Substitutions in a nanobody directed at a Rhodococcus monooxygenase

The surface that this nanobody covered on its target, a monooxygenase from Rhodococcus, comprised a helical stretch, neighboring strands and the loops around them. All structures and binding outcomes described here were computed, and none was measured.

Target sequence: MTTLFVLDVPENTAIAAVAGQDSAVEIDRIGPYFRIRSAGEIVIDRRATGCRHAVWYSGVAGLHRSRILQWDKDAMRVDAL

Starting nanobody: QVQLQESGGGLVMTGGSLRLSCAVSGRVHTILGVAWFRQAPGKEREFVSGMWLPLSSTYSADSVKDRFTISRDKTKNTVYLQMNSLKPEDTAVYYCAAGTNSDEDAVVKEEDYEYWGQGTQVTVSS

Folding the sequences together gives this model.
């Protein structure tokens, strides 16, 4: 499964919320992180999160067997290796 | 701006069921919590059931937790309250509320909700 970790702090909550709008995405907590998982690609629209620039580009705490395909002003896209 | 529209209220006999709906529109991406509150005549408004959207975590008041279930349809931006085994003491105006607070503990707190529906009457007869 595609797996993205985002630090569970108030600034990042919108990232998790927007990711979770996709019915294929499952989110839970593990330690200090939101663990965001999907059988397919994870796509997060930046404008939907409302994140400041600094928050957006510091939002990835980790990946598990996954790679970032896009991380720019428009979206973050993550897929499986 | 976020708009909330409740529906599904009505008159039902003791032991009956109703499903309330809360359609959320506008800038829905900013919403992190949705909850139902109720107010009976002469009483303070009280928390019924709510959802913290990032994890779809659900919370319910002890008086309803075995009978009421909150759920959502992500594709319709709609939150539901399934009310089963209704009792006369459940008679109230039910309000949908939506909020932007990133703290999960805020889901149960009336003061942390910025947007409110107009309410829908639920009347449970003997």

Residues are numbered sequentially along each chain, without an antibody numbering scheme. In the starting model, His29 of the binding loop CDR1 hydrogen-bonded to target Gln21 and touched target Ala48, while its loop neighbor Leu32 met target Thr13. In CDR2, Trp52, Pro54 and Leu55 spanned the helix and strands. CDR3 contributed Ser102 and Glu104, and framework Lys74 reached target Gly20 and Gln21. This was the first working design.

The variant with P54A and L55Y looked like a far worse binder than the working design in the predictions. Binder Pro54 had rested on target Thr13 and Ala17, and binder Leu55 on the target's strand residues Ile27, Asp28, Arg29 and Phe34. The variant could not be placed reliably, and neither substitution could be blamed alone. Both were dropped.

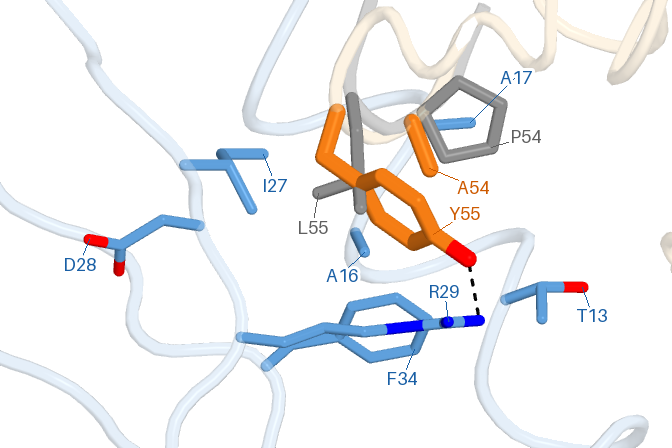
P54A and L55Y, with old side chains gray, new ones orange, and target residues, including Thr13, Ala17 and Phe34, blue. Here and below, any dashes link polar atoms that lie close in one sampled model; a bond that most other predictions lack is treated as absent in the text.

In the G33A variant, predicted recognition of the target was essentially intact. Neither glycine nor alanine at this CDR1 position made a lasting contact, although binder Trp52 lost touch with target Arg29. The added methyl group offered no evident benefit, and glycine stayed.

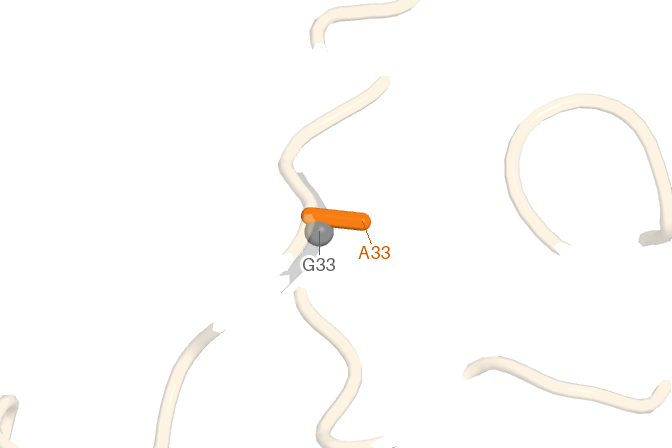
G33A, with no target residue near enough to be drawn.

L55W, when placed in the working design, seemed highly unfavorable to computed binding. Leucine's fit against the target strands gave way to a complex with no dependable arrangement. The large indole ring was probably more than this site could hold, and leucine was retained.

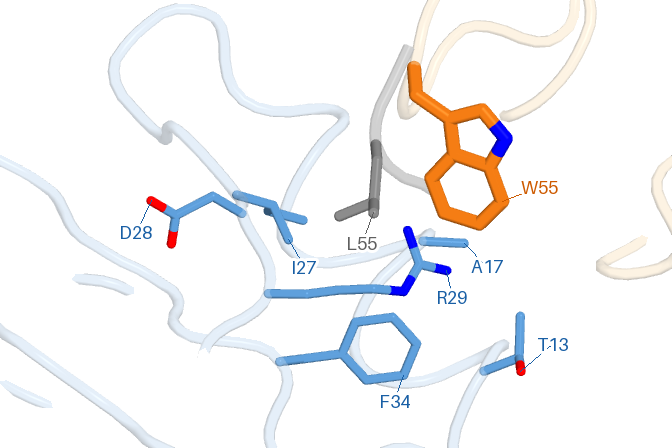
L55W beside target Ile27, Asp28, Arg29 and Phe34.

With W52K and P54V included, the binder was expected to track the working design closely. Binder Trp52 had lain against target Thr13, Arg29 and Phe34, whereas lysine found no steady partner. Binder Val54 gave up proline's contact with target Thr13, kept Ala17 and reached Ile27 and Phe34. This new nonpolar packing may have offset the loss of the ring. The pair was not kept.

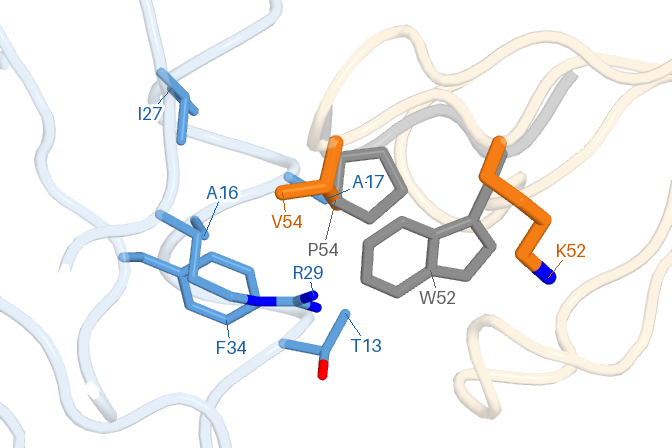
W52K and P54V among target Thr13, Ala17, Ile27, Arg29 and Phe34.

Following L32I, predicted affinity increased relative to the working design. Both side chains met target Thr13, so the contacts alone did not explain the gain. Isoleucine branches closer to the backbone and may have fitted the helix more snugly or steadied CDR1. L32I was carried forward.

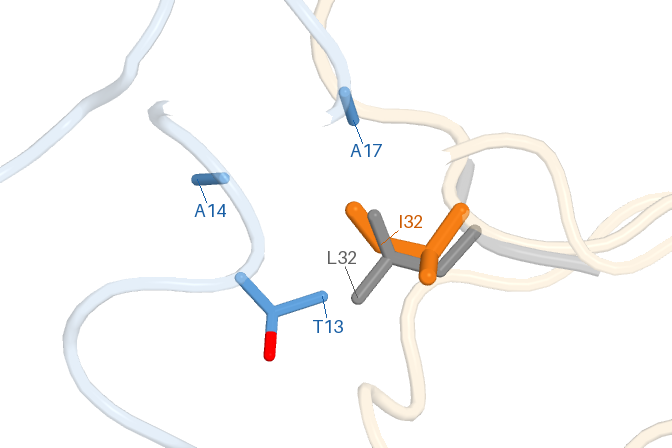
L32I facing target Thr13, Ala14 and Ala17.

The L55V variant was modelled as a better binder than the working design. Although shorter by one carbon, valine preserved leucine's contacts with target Ile27, Asp28, Arg29 and Phe34. Binder Pro54 now reached target Phe34, and binder Lys74 gained contact with target Ser23 and a hydrogen bond to the backbone of target Val25. The smaller side chain may have let the nanobody settle closer, consistent with the result for tryptophan. L55V joined the working design.

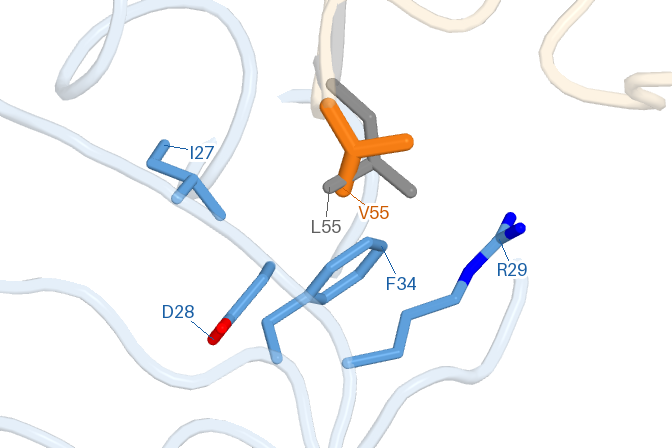
L55V against target Ile27, Asp28, Arg29 and Phe34.

In the S102E variant, computed recognition of the target was poorer. This CDR3 position touched target Thr13 before and after, and the backbone of binder Val28 and His29 even gained hydrogen bonds to target Gln21. The contacts left the decline unexplained, though a long charged side chain may have been costly to shield from water here. Serine remained.

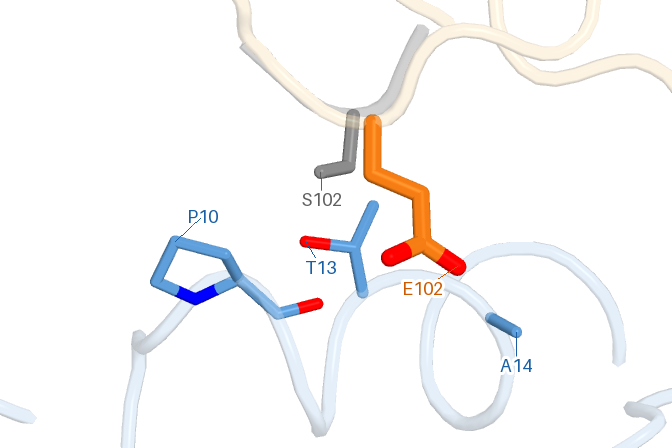
S102E near target Pro10, Thr13 and Ala14.

Together, I32L and P54V seemed inconsequential for predicted binding. Binder Ile32 had met target Thr13, but the restored leucine only grazed target Ala17. Binder Val54 lay on target Ala16 and Ala17, where proline had met Ala17 and Phe34. Since isoleucine had earlier outperformed leucine, valine may have compensated for the reversal, but it was not tested alone. Neither substitution was adopted.

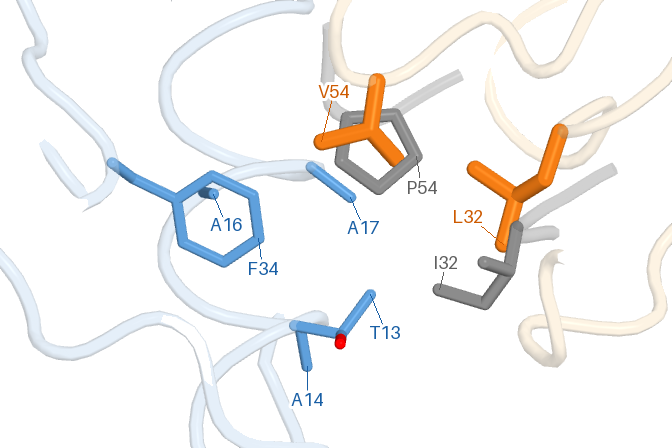
I32L and P54V with target Thr13, Ala16, Ala17 and Phe34.

With S102A and E104L included, the binder was expected to underperform the working design by a wide margin. Binder Ala102 kept the contact with target Thr13 and added Pro10. Binder Glu104 had formed a salt bridge with target Arg29, whereas the uncharged leucine held no steady contact. Binder Asp105 paired with that arginine instead, and binder Val55 lost touch with it. Loss of the original charge pair was a plausible cause, although the two effects were not separated. Both substitutions were discarded.

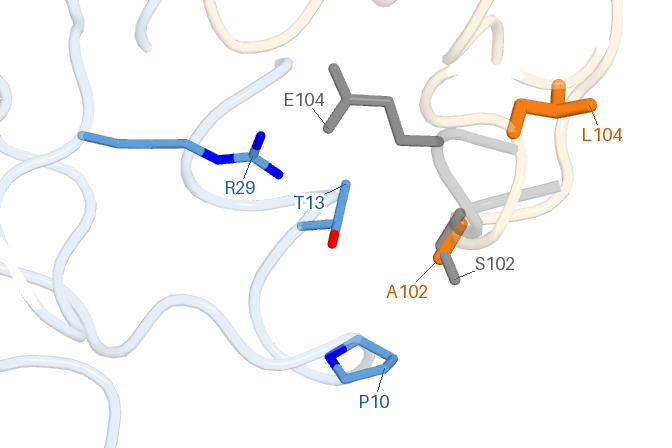
S102A and E104L near target Pro10, Thr13 and Arg29.

Following P54R, predicted affinity fell far below that of the working design. The compact proline had sat against target Ala17 and Phe34, and no trustworthy bound arrangement emerged with arginine. A long, positively charged side chain probably suited this nonpolar spot poorly. Proline was kept.

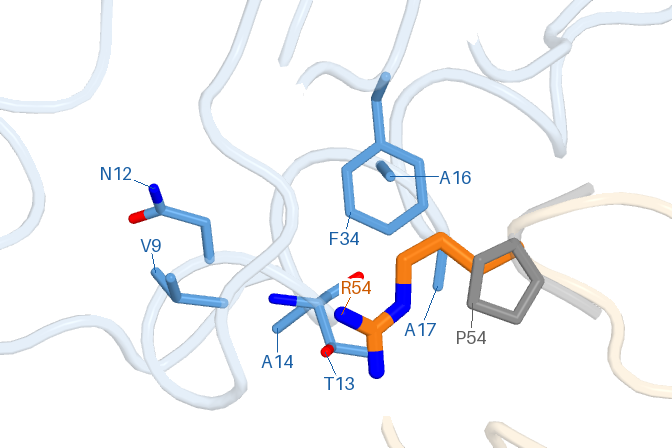
P54R, laid onto the earlier design's pose, near target Thr13, Ala16, Ala17 and Phe34.

In the predictions, the H29Q variant looked like neither a better nor a worse binder than the working design. Glutamine leaned on target Ala48 as histidine had, suggesting that this CDR1 contact did not require a ring. The working design was unchanged.

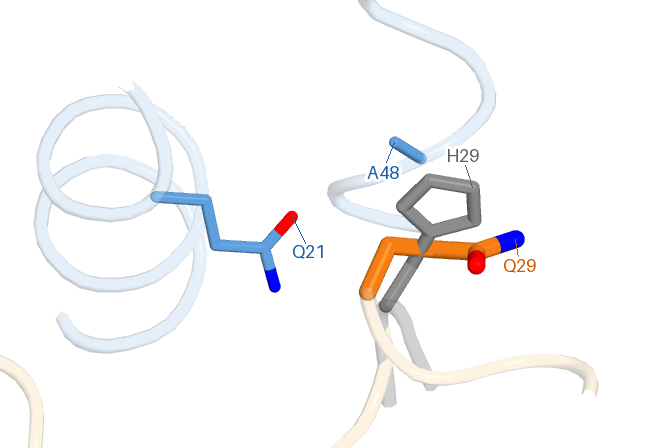
H29Q beside target Gln21 and Ala48.

In the variant with H29V and D103Y, predicted recognition of the target was better. Binder Val29 gave up histidine's contact with target Ala48, while neighboring Thr30 gained a hydrogen bond to that alanine's backbone and a contact with target Val18. In CDR3, Asp103 had lacked a steady partner, but tyrosine settled against target Pro10, as did binder Ser102. Binder Pro54 lost contact with target Ala17. Aromatic rings often stack well on proline, yet the gain could have come from either loop. Both substitutions were carried forward.

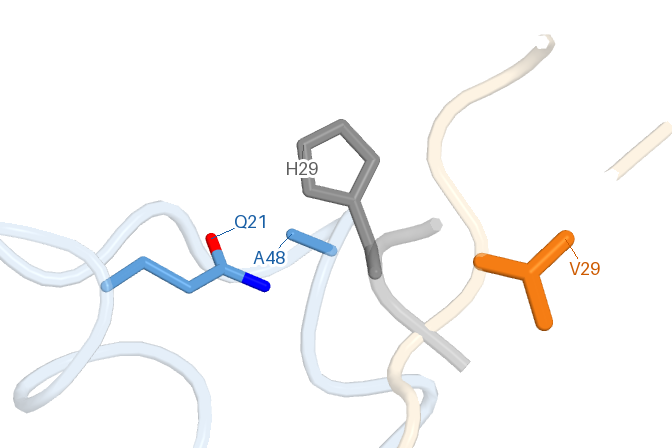
H29V beside target Gln21 and Ala48.

P54F, when placed in this working design, seemed strongly unfavorable to modelled binding. Proline had touched target Phe34, but the variant could not be positioned with confidence. Because phenylalanine is also nonpolar, excess bulk or an altered CDR2 shape was a likely explanation. It was set aside.

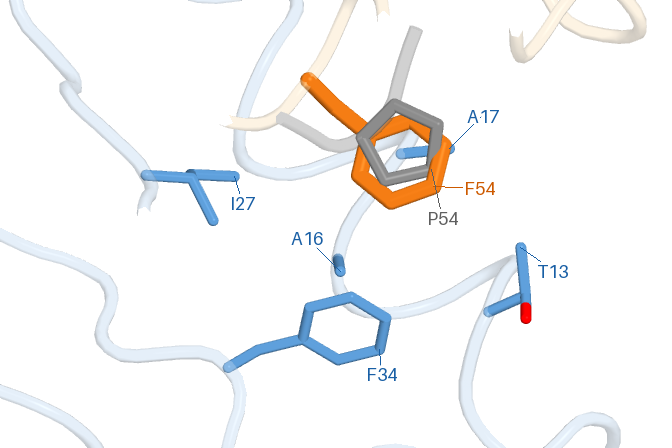
P54F among target Thr13, Ala16, Ala17, Ile27 and Phe34.

With S102D included, the binder was expected to perform much like the working design. Aspartate preserved serine's contacts with target Pro10 and Thr13. The earlier cost of glutamate may therefore have reflected length more than charge, although the surrounding sequence had since changed. Serine stayed.

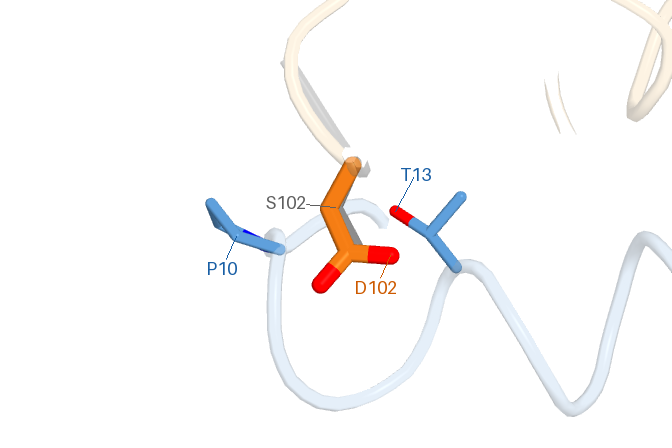
S102D against target Pro10 and Thr13.

Following V55M, computed affinity decreased relative to the working design. Methionine covered the same target strand residues as valine, but binder Pro54 shifted from target Phe34 to Ala16 and Ala17, and binder Lys74 lost its hold on target Ser23 and Val25. The contacts gained with L55V were thus undone, suggesting that a longer side chain displaced the nanobody. Valine was retained.

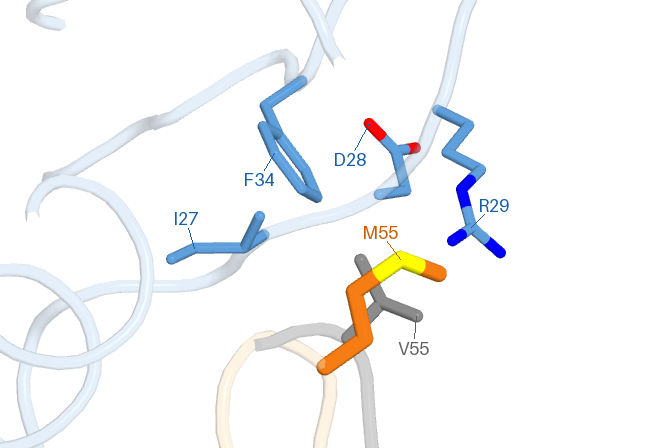
V55M against target Ile27, Asp28, Arg29 and Phe34.

The P54D variant was predicted to be a far worse binder than the working design. Where proline had rested on target Phe34, aspartate yielded no reliable complex. Since aspartate is fairly small, burying its charge or losing proline's rigidity seemed a likelier cause than bulk. It was not adopted.

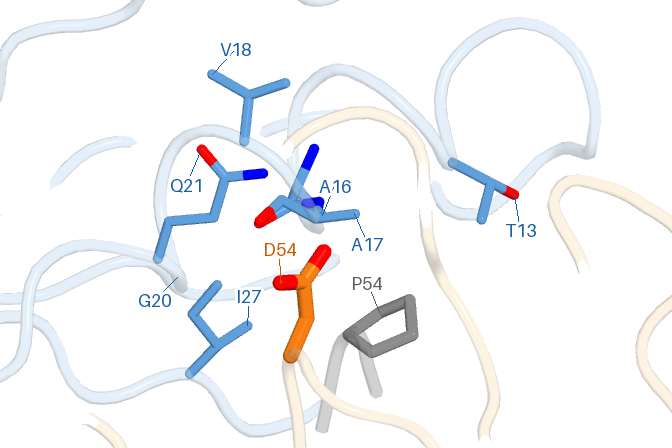
P54D, laid onto the earlier design's pose, near target Thr13, Ala16, Ala17 and Ile27.

The best design overall carried H29V, L32I, L55V and D103Y. It was predicted to bind far better than the starting nanobody, and its interface was modelled with confidence.

Final nanobody: QVQLQESGGGLVMTGGSLRLSCAVSGRVVTIIGVAWFRQAPGKEREFVSGMWLPVSSTYSADSVKDRFTISRDKTKNTVYLQMNSLKPEDTAVYYCAAGTNSYEDAVVKEEDYEYWGQGTQVTVSS

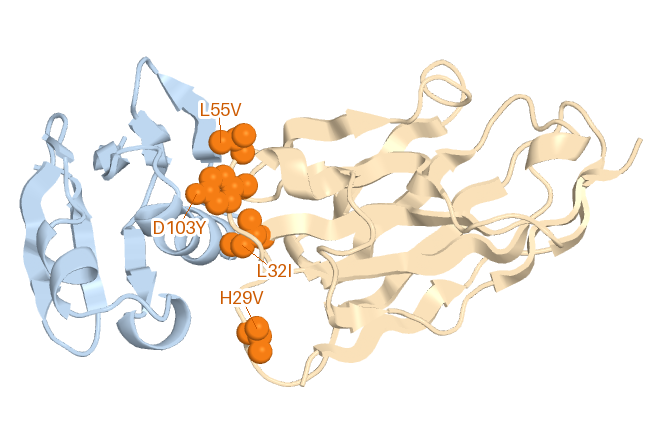
The whole final complex, with the target pale blue, the binder pale orange, and side chains that differ from the start as orange spheres.

Against the target's strands, the predictions favor compact nonpolar residues in CDR2: valine at binder position 55, covering target Ile27, Asp28, Arg29 and Phe34, and proline at 54, where valine was tolerated in paired substitutions. Binder Trp52 spans helix and strands, although it could be replaced alongside P54V. On the helical surface, the predictions favor binder Ile32 against target Thr13 and a short side chain at binder position 102. They also favor binder Val29 and Tyr103 as a pair, with the tyrosine on target Pro10 and binder Thr30 bonded to the backbone of target Ala48. Binder Glu104 appears worth keeping opposite target Arg29, and framework Lys74, never varied, supplies hydrogen bonds to the target backbone. The predictions disfavor bulky or charged residues at binder position 54, long or aromatic ones at 55, and glutamate at 102.